# Editing a nanobody against a DUF503 protein

The target is a DUF503 domain-containing protein from a Bacillota bacterium: MVVGTLRVTLSLDGAQSLKEKRRIVQSLVQRLHNEFPVSVSEVDDHEVWTRATLGVAYVSNDGRHADRVLAQVVRYLEREREAYVVDYEVEIR

The starting nanobody, numbered sequentially along its chain: QVQLVESGGGLVQVGGSLRLSCVVSGSVSINNIIGWYRQAPGKRREMVADIDEDGDTRYAGSVKGRFTISRDNAKKTSYLQMNNVKPEDTGVYYCRLLARRLYWGQGTQVTVSS

Modelled complex:
């Protein structure tokens, strides 16, 4: 059993309140759940409206497949108009 | 250590063609996505095209039909063929590698002249 994790930091330059940030992040999390077989939640920066940190997890029996799934998650986020990928890290445990 | 080196930038006339290359050196995971981004002065860096390890491609709407991305995995190289270039294609073109970490090249200038 392997567990792939992705920690991704997003910039929300257009957000002007925590309420607006929560709406953007909740939409992203829901869309990721719909598009990928992953677990997703906001794991840091909860009180900062210009930045969001998402944690993504994927359980597999194949580390190469976990890498592929998590890379495609980041690829998907790069098309987002209200949030921009600043940096990320993938680990396979 | 991973390094990305772009080449092939320069001056090109409107309607002309240019081919950019990105060579990846160092140890890189098999599952990676190579992309090209560009930045015009005063604008945010934007995606132009990317290609995954299986050859699946994506293009920005503004370049679709004019630009073609490809990769040669044996040479660890990505190519961006730019055809029918327009003034709005002017900018610094960056190679970007999506692996377990994010890697960027230093960029190559493309200038479209009338």
């Amino acid at each position: 059993m392997v567990v792939g994790t992705l920690r991704v930091t997003l910039s929300l330059d257009g957000a002007q309140s925590l309420k607006e940030k929560r709406r953007i992040v909740q939409s992203l999390v829901q869309r990721l759940h719909n598009e990928f077989p992953v677990s997703v939640s906001e794991v840091d920066d909860h009180e900062v409206w210009t930045r969001a940190t998402l944690g993504v997890a994927y359980v597999s029996n194949d580390g190469r497949h976990a890498d592929r799934v998590l890379a495609q998650v980041v690829r998907y986020l790069e098309r987002e108009r209200e949030a921009y990928v600043v940096d990320y890290e993938v680990e396979i445990r | 250590q991973v390094q990305l080196v772009e080449s092939g930038g320069g001056l090109v006339q409107v309607g002309g063609s240019l081919r950019l290359s990105c060579v990846v050196s160092g140890s890189v995971s098999i599952n990676n996505i190579i992309g090209w981004y560009r930045q015009a002065p005063g604008k945010r860096r934007e995606m132009v095209a990317d290609i995954d390890e299986d050859g699946d491609t994506r293009y920005a709407g503004s370049v679709k039909g004019r630009f073609t991305i490809s990769r040669d995995n044996a040479k660890k190289t990505s190519y961006l063929q730019m055809n029918n270039v327009k003034p709005e294609d002017t900018g610094v073109y960056y190679c970007r590698l999506l692996a377990r970490r994010l890697y960027w090249g230093q960029g190559t200038q493309v200038t479209v002249s009338s």

Nobody has measured binding here, and every structure and outcome is a computed prediction.

## 1. What does R100K do in CDR3?

R100K is predicted to be strongly deleterious. The binder's R100 forms a salt bridge with target D67, lies against target V90 and I92, and makes a backbone hydrogen bond with V90. Lysine keeps only the backbone bond, so charge alone seems insufficient without arginine's reach and flat tip.

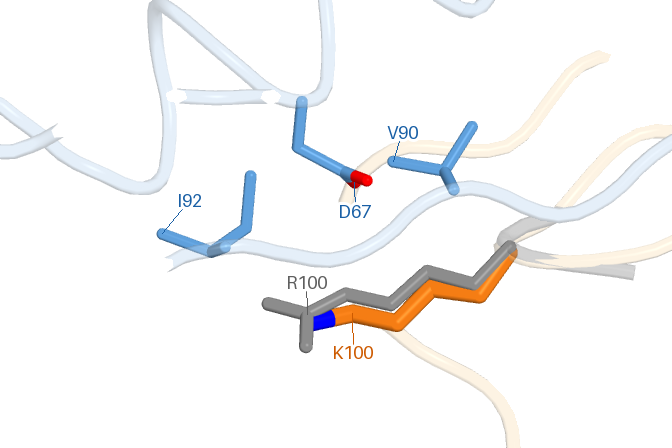
R100K beside target D67, V90 and I92, with the old side chain gray, the new one orange and target residues blue. The close-ups each come from a single predicted structure, whose polar contacts are dashed; the discussion ignores those that don't recur across predictions.

## 2. How do D52V and T57Y fare together?

D52V with T57Y, both in CDR2, is predicted to be strongly deleterious. Valine cannot reproduce D52's hydrogen bond to target Q72 or its salt bridge with target R75, while position 57 only grazes R75 either way. The binder's D56 also loses its backbone bond to R75. Losing the aspartate is the likelier cause, though neither edit is isolated.

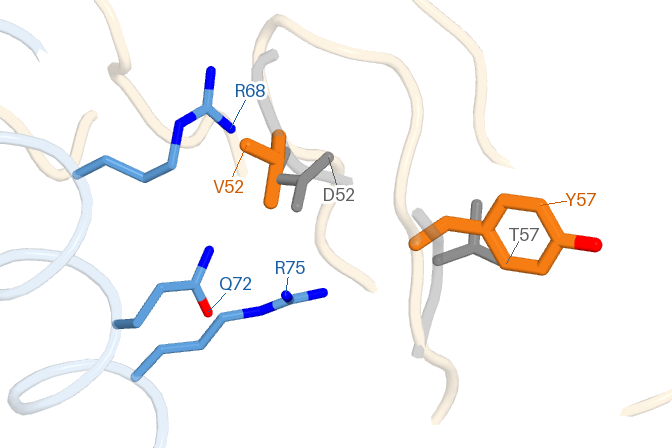
D52V and T57Y near target R68, Q72 and R75.

## 3. What happens with D50G?

The prediction for D50G is strongly deleterious. In the parent, this CDR2 aspartate rests against target R75 and pairs with its charge, despite sitting near the acidic target E78. With glycine, no reliable binding pose emerges, suggesting that the salt bridge outweighs any repulsion.

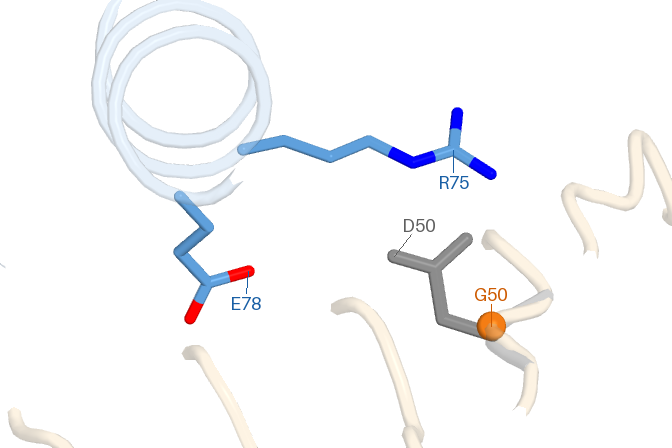
D50G laid onto the parent's pose, with target R75 and E78.

## 4. Can R100Q stand in for arginine?

R100Q is predicted to be strongly deleterious, and the complex cannot be modelled with confidence. Glutamine is shorter and uncharged, so it probably cannot both pair with target D67 and cover V90 and I92.

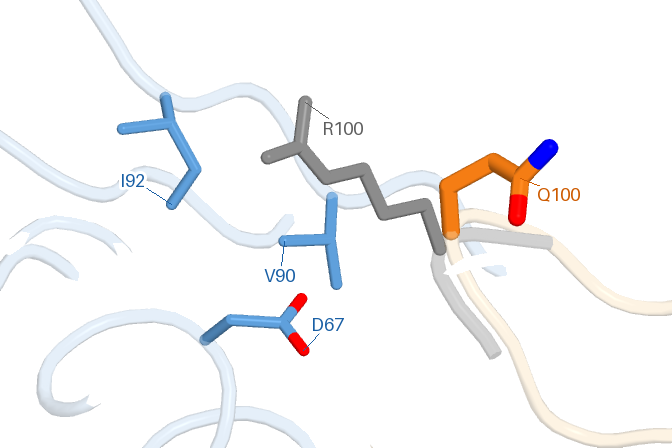
R100Q with target D67, V90 and I92.

## 5. What does L98H change?

L98H comes out as deleterious in the prediction. The CDR3 leucine nestles among target V74, R75, E78 and Y88, whereas histidine retains only V74 and Y88. A polar ring may be a poor match for this largely nonpolar patch.

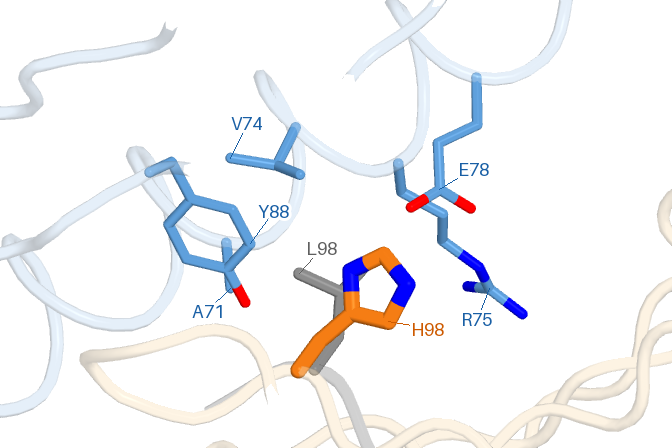
L98H among target V74, R75, E78 and Y88.

## 6. How does D50F fare?

D50F is predicted to be strongly deleterious and yields no dependable pose. Phenylalanine can stack against arginine in principle, but it gives up the salt bridge with target R75. Both shrinking and enlarging this residue have hurt, pointing to a need for the aspartate itself.

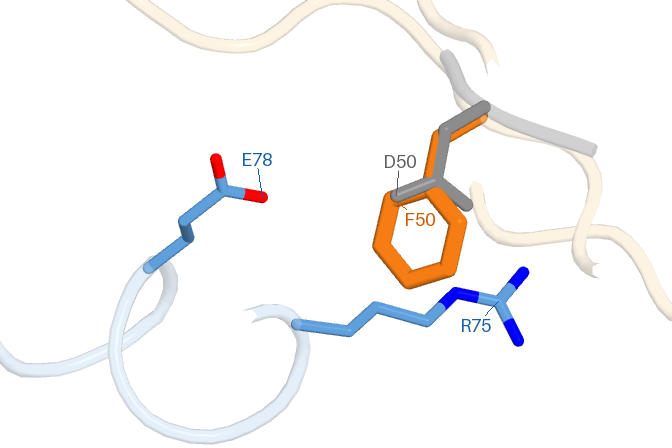
D50F laid onto the parent's pose, with target R75 and E78.

## 7. What about R96Y with L98K?

Together, R96Y and L98K are predicted to be strongly deleterious, leaving the binder's placement uncertain. One CDR3 edit removes R96's salt bridge with target E78, and the other puts a charge where leucine meets target V74 and Y88. Either could be responsible.

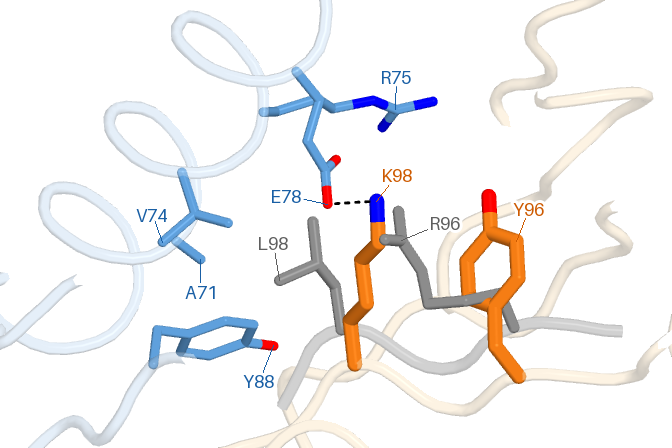
R96Y and L98K with target V74, R75, E78 and Y88.

## 8. What do D54L and R58F do to CDR2?

D54L with R58F is predicted to be beneficial, and this variant becomes the parent. L54 replaces a salt bridge to target R68 with simple packing, while the binder's D52 picks up a bridge to R68. F58 gives up R58's bonds to target R75 and E78 but still leans on target R79. Removing a positive charge beside R75 and R79 plausibly helps, although the credit belongs to the pair.

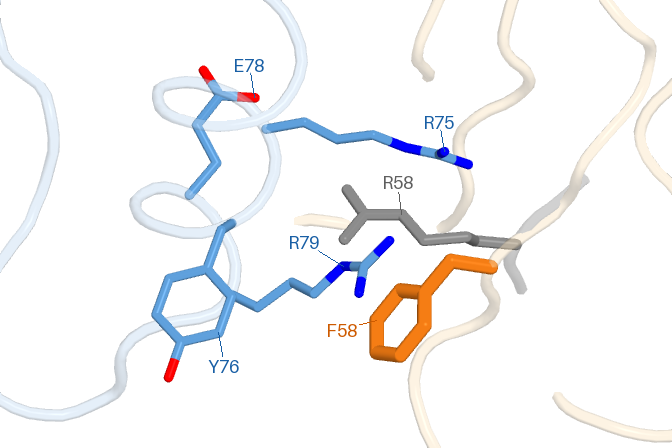
R58F near target R75, Y76, E78 and R79.

## 9. Does S29Y matter in CDR1?

S29Y is predicted to be neutral, so the parent stays. Serine only brushes target D67, and tyrosine finds no consistent partner. The binder's N31, D52 and L54 lose contacts with target R68 at no apparent cost, hinting that these are dispensable.

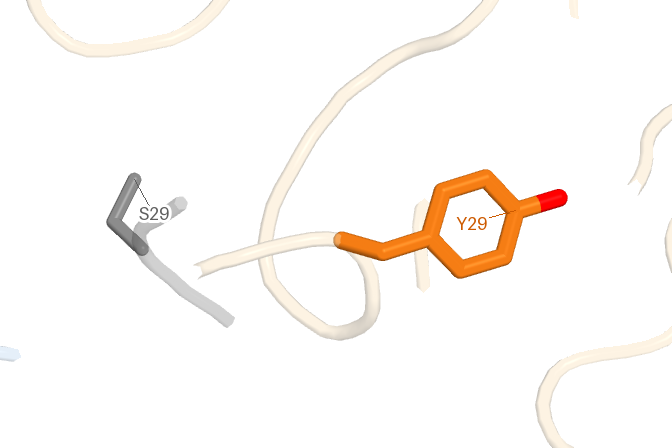
S29Y, with the old binder laid onto the new pose and no target residue close enough to draw.

## 10. What follows from L98V?

The predicted effect of L98V is neutral, and leucine is retained. Valine touches target V74 but no longer reaches R75, E78 or Y88. Since it gives up more than histidine does yet fares better, nonpolar character may matter more here than the extent of contact.

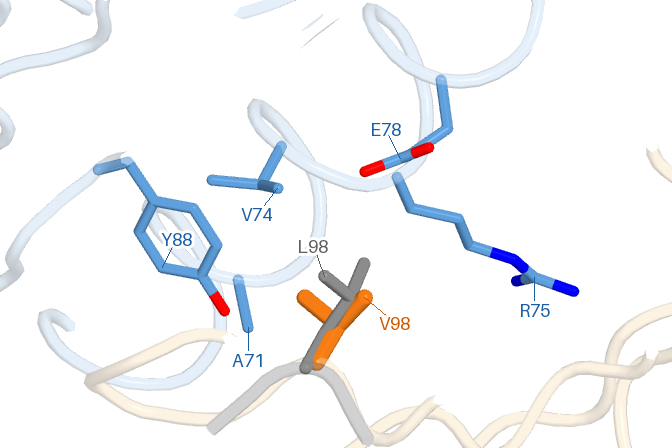
L98V among target V74, R75, E78 and Y88.

## 11. What does L102R do?

L102R is predicted to be beneficial and is carried forward. At this CDR3 position, leucine simply rests on target Y88. Arginine keeps that contact, adds packing against target V85, forms a salt bridge with E78 and hydrogen-bonds to the backbone of V85 and V86. Its long stem and charged tip appear well suited to linking the target's strand and helix.

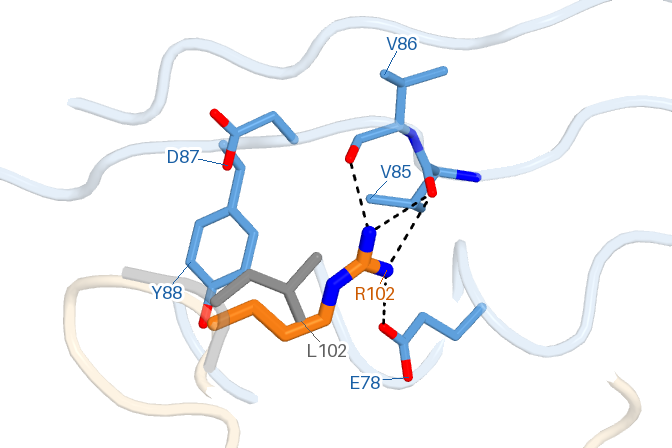
L102R with target E78, V85, V86 and Y88.

## 12. How does N31G affect CDR1?

N31G is predicted to be beneficial and joins the parent. Asparagine hydrogen-bonds to the backbone of target R64 and sits against D67 and R68, whereas glycine only skims R68 and A71. However, the binder's I30 now meets R64 and its I33 reaches Q72, while D52 and L54 let go of R68. Glycine may allow the loop to settle differently against the helix.

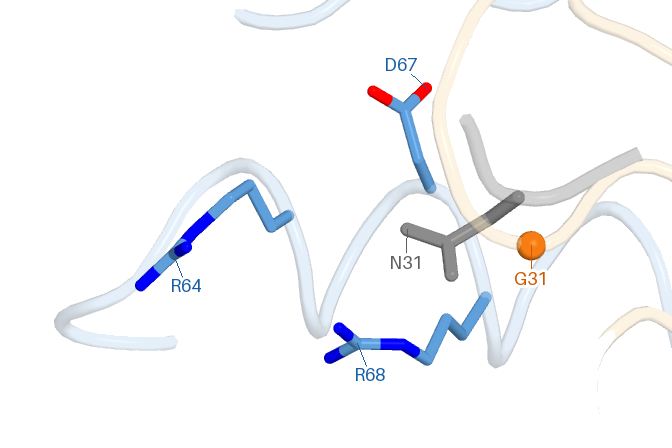
N31G near target R64, D67 and R68.

## 13. How do S29R and D50Q combine?

The combination of S29R and D50Q is predicted to be strongly deleterious. R29 adds a salt bridge with target D67, while Q50 exchanges its bridge with target R75 for hydrogen bonds to R75 and E78. Given the earlier results at position 50, the lost charge is the main suspect, but the edits are not separated.

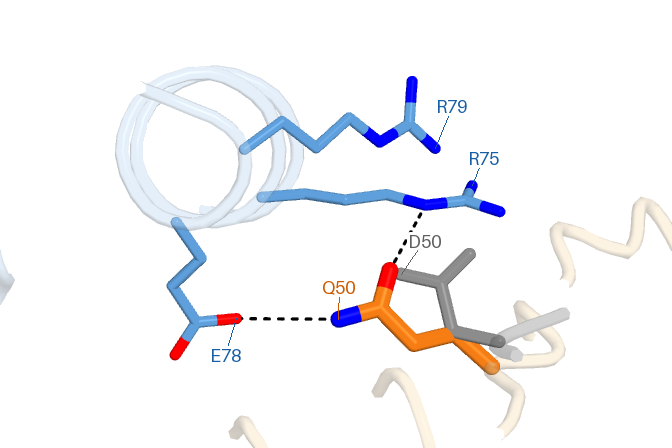
D50Q with target R75, E78 and R79.

## 14. Is D50E interchangeable with aspartate?

D50E is predicted to be strongly deleterious despite keeping the charge. The longer glutamate still touches target R75, but pairs with R79 instead and lies close to the like-charged E78. The binder's D52 and D56 lose their bridges to R75 too. Aspartate's exact length seems to hold this acidic cluster in place.

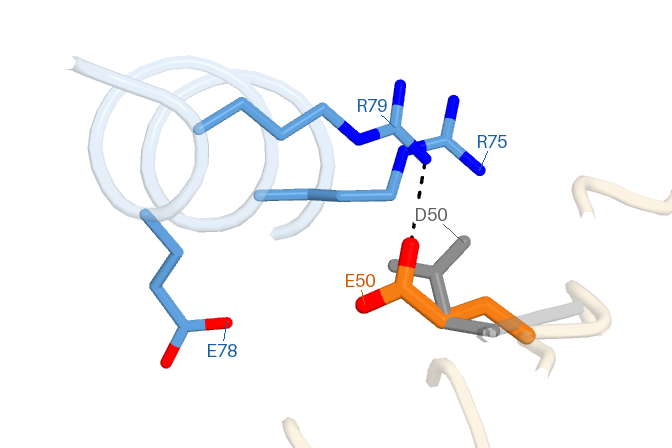
D50E with target R75, E78 and R79.

## 15. What do G31N and R102M do together?

G31N with R102M is predicted to be deleterious. N31 hydrogen-bonds to target R64 and D67, but the binder's I30 and I33 lose their contacts with R64 and Q72. M102 still lies against target V85 and Y88, without arginine's salt bridge or hydrogen bonds. Reversing the helpful glycine edit could itself explain the drop, so methionine's share is unclear.

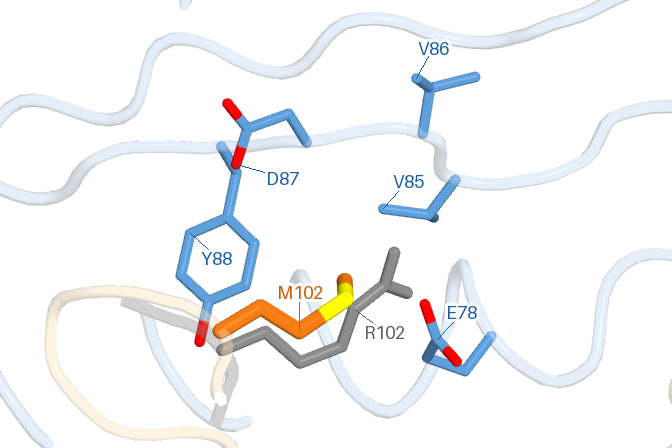
R102M with target E78, V85, V86 and Y88.

## 16. What comes of I33L with L98F?

Pairing I33L with L98F is predicted to be strongly deleterious. In CDR1, I33 spans target A71, Q72 and R75, but leucine keeps only R75. F98 holds on to target V74 and E78 while losing R75 and Y88, and the binder's R101 loses its backbone bond to Y88. Both residues remain hydrophobic, so shape is the probable problem at one or both sites.

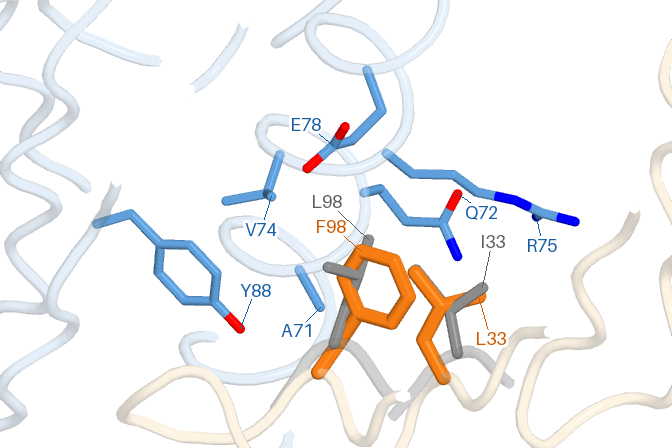
I33L and L98F with target A71, Q72, V74, R75, E78 and Y88.

## 17. How do R96K and R100H fare?

R96K plus R100H gives a strongly deleterious prediction. K96 preserves the salt bridge with target E78 but loses the packing against it. H100 keeps its hold on target V90, has a hydrogen bond in place of the bridge to D67, and misses I92. That echoes the other replacements of R100, though K96 may contribute.

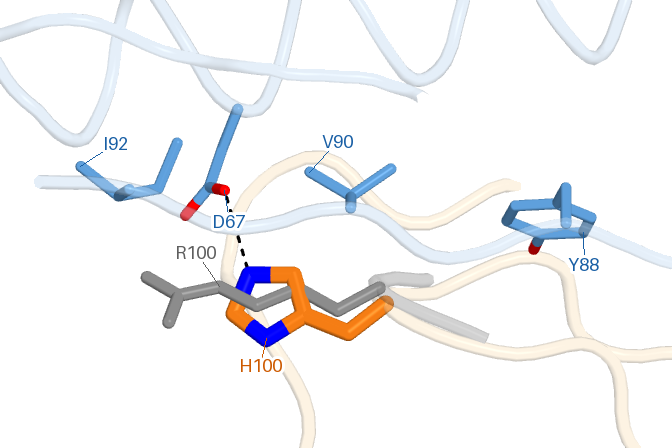
R100H with target D67, Y88, V90 and I92.

## 18. What does A99P do to CDR3?

A99P is predicted to be strongly deleterious. Alanine's backbone hydrogen-bonds to target Y88. Proline, which has no amide hydrogen, loses that bond and instead presses against target D67, L70, A71 and V90. Contacts shift elsewhere, and the binder's R96 loses its bridge to E78. The added packing apparently cannot make up for disturbing the loop along the target's strand.

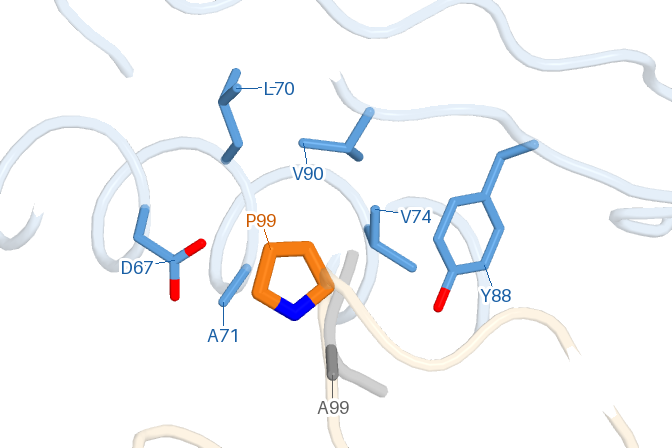
A99P with target D67, L70, A71, Y88 and V90.

## 19. How does L98N compare with leucine?

L98N is predicted to be deleterious. Asparagine hydrogen-bonds to target E78 and still touches Y88, but leaves V74 and R75, while the binder's I33 loses Q72. As with histidine, a polar side chain seems ill suited to this spot.

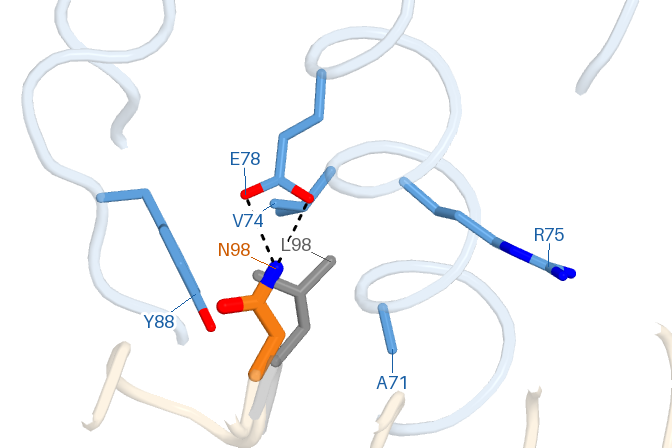
L98N among target V74, R75, E78 and Y88.

## What does this target want from a binder?

The best design carries N31G, D54L, R58F and L102R, and is predicted to be far better than the start, with a confidently modelled interface: QVQLVESGGGLVQVGGSLRLSCVVSGSVSIGNIIGWYRQAPGKRREMVADIDELGDTFYAGSVKGRFTISRDNAKKTSYLQMNNVKPEDTGVYYCRLLARRRYWGQGTQVTVSS

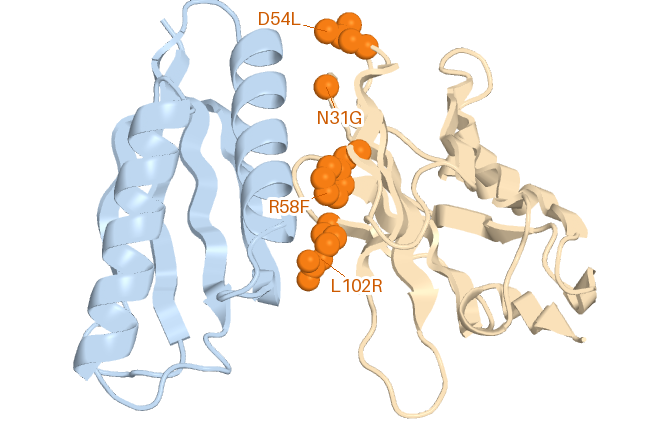
The final complex, with the target pale blue, the binder pale orange and side chains that differ from the start as orange spheres.

The predictions favor an acidic CDR2 cluster of D50, D52 and D56 around target R75, with aspartate specifically at position 50. In CDR3, they favor arginine at 100 for target D67, V90 and I92, and at 102 for target E78 and the nearby strand. R96 also pairs with E78, though it is never edited alone. The backbone at binder positions 99 to 101 should stay free to hydrogen-bond with target Y88 and V90.

Position 98 does best with leucine or valine against target V74. CDR1 does well with glycine at 31, letting I30 and I33 meet the helix, and the uncharged L54 and F58 are favored as a pair.

The predictions argue against proline at 99, polar residues at 98, and even the conservative-looking D50E and R100K. Against this target, the length and shape of a charged side chain appear to count along with its charge.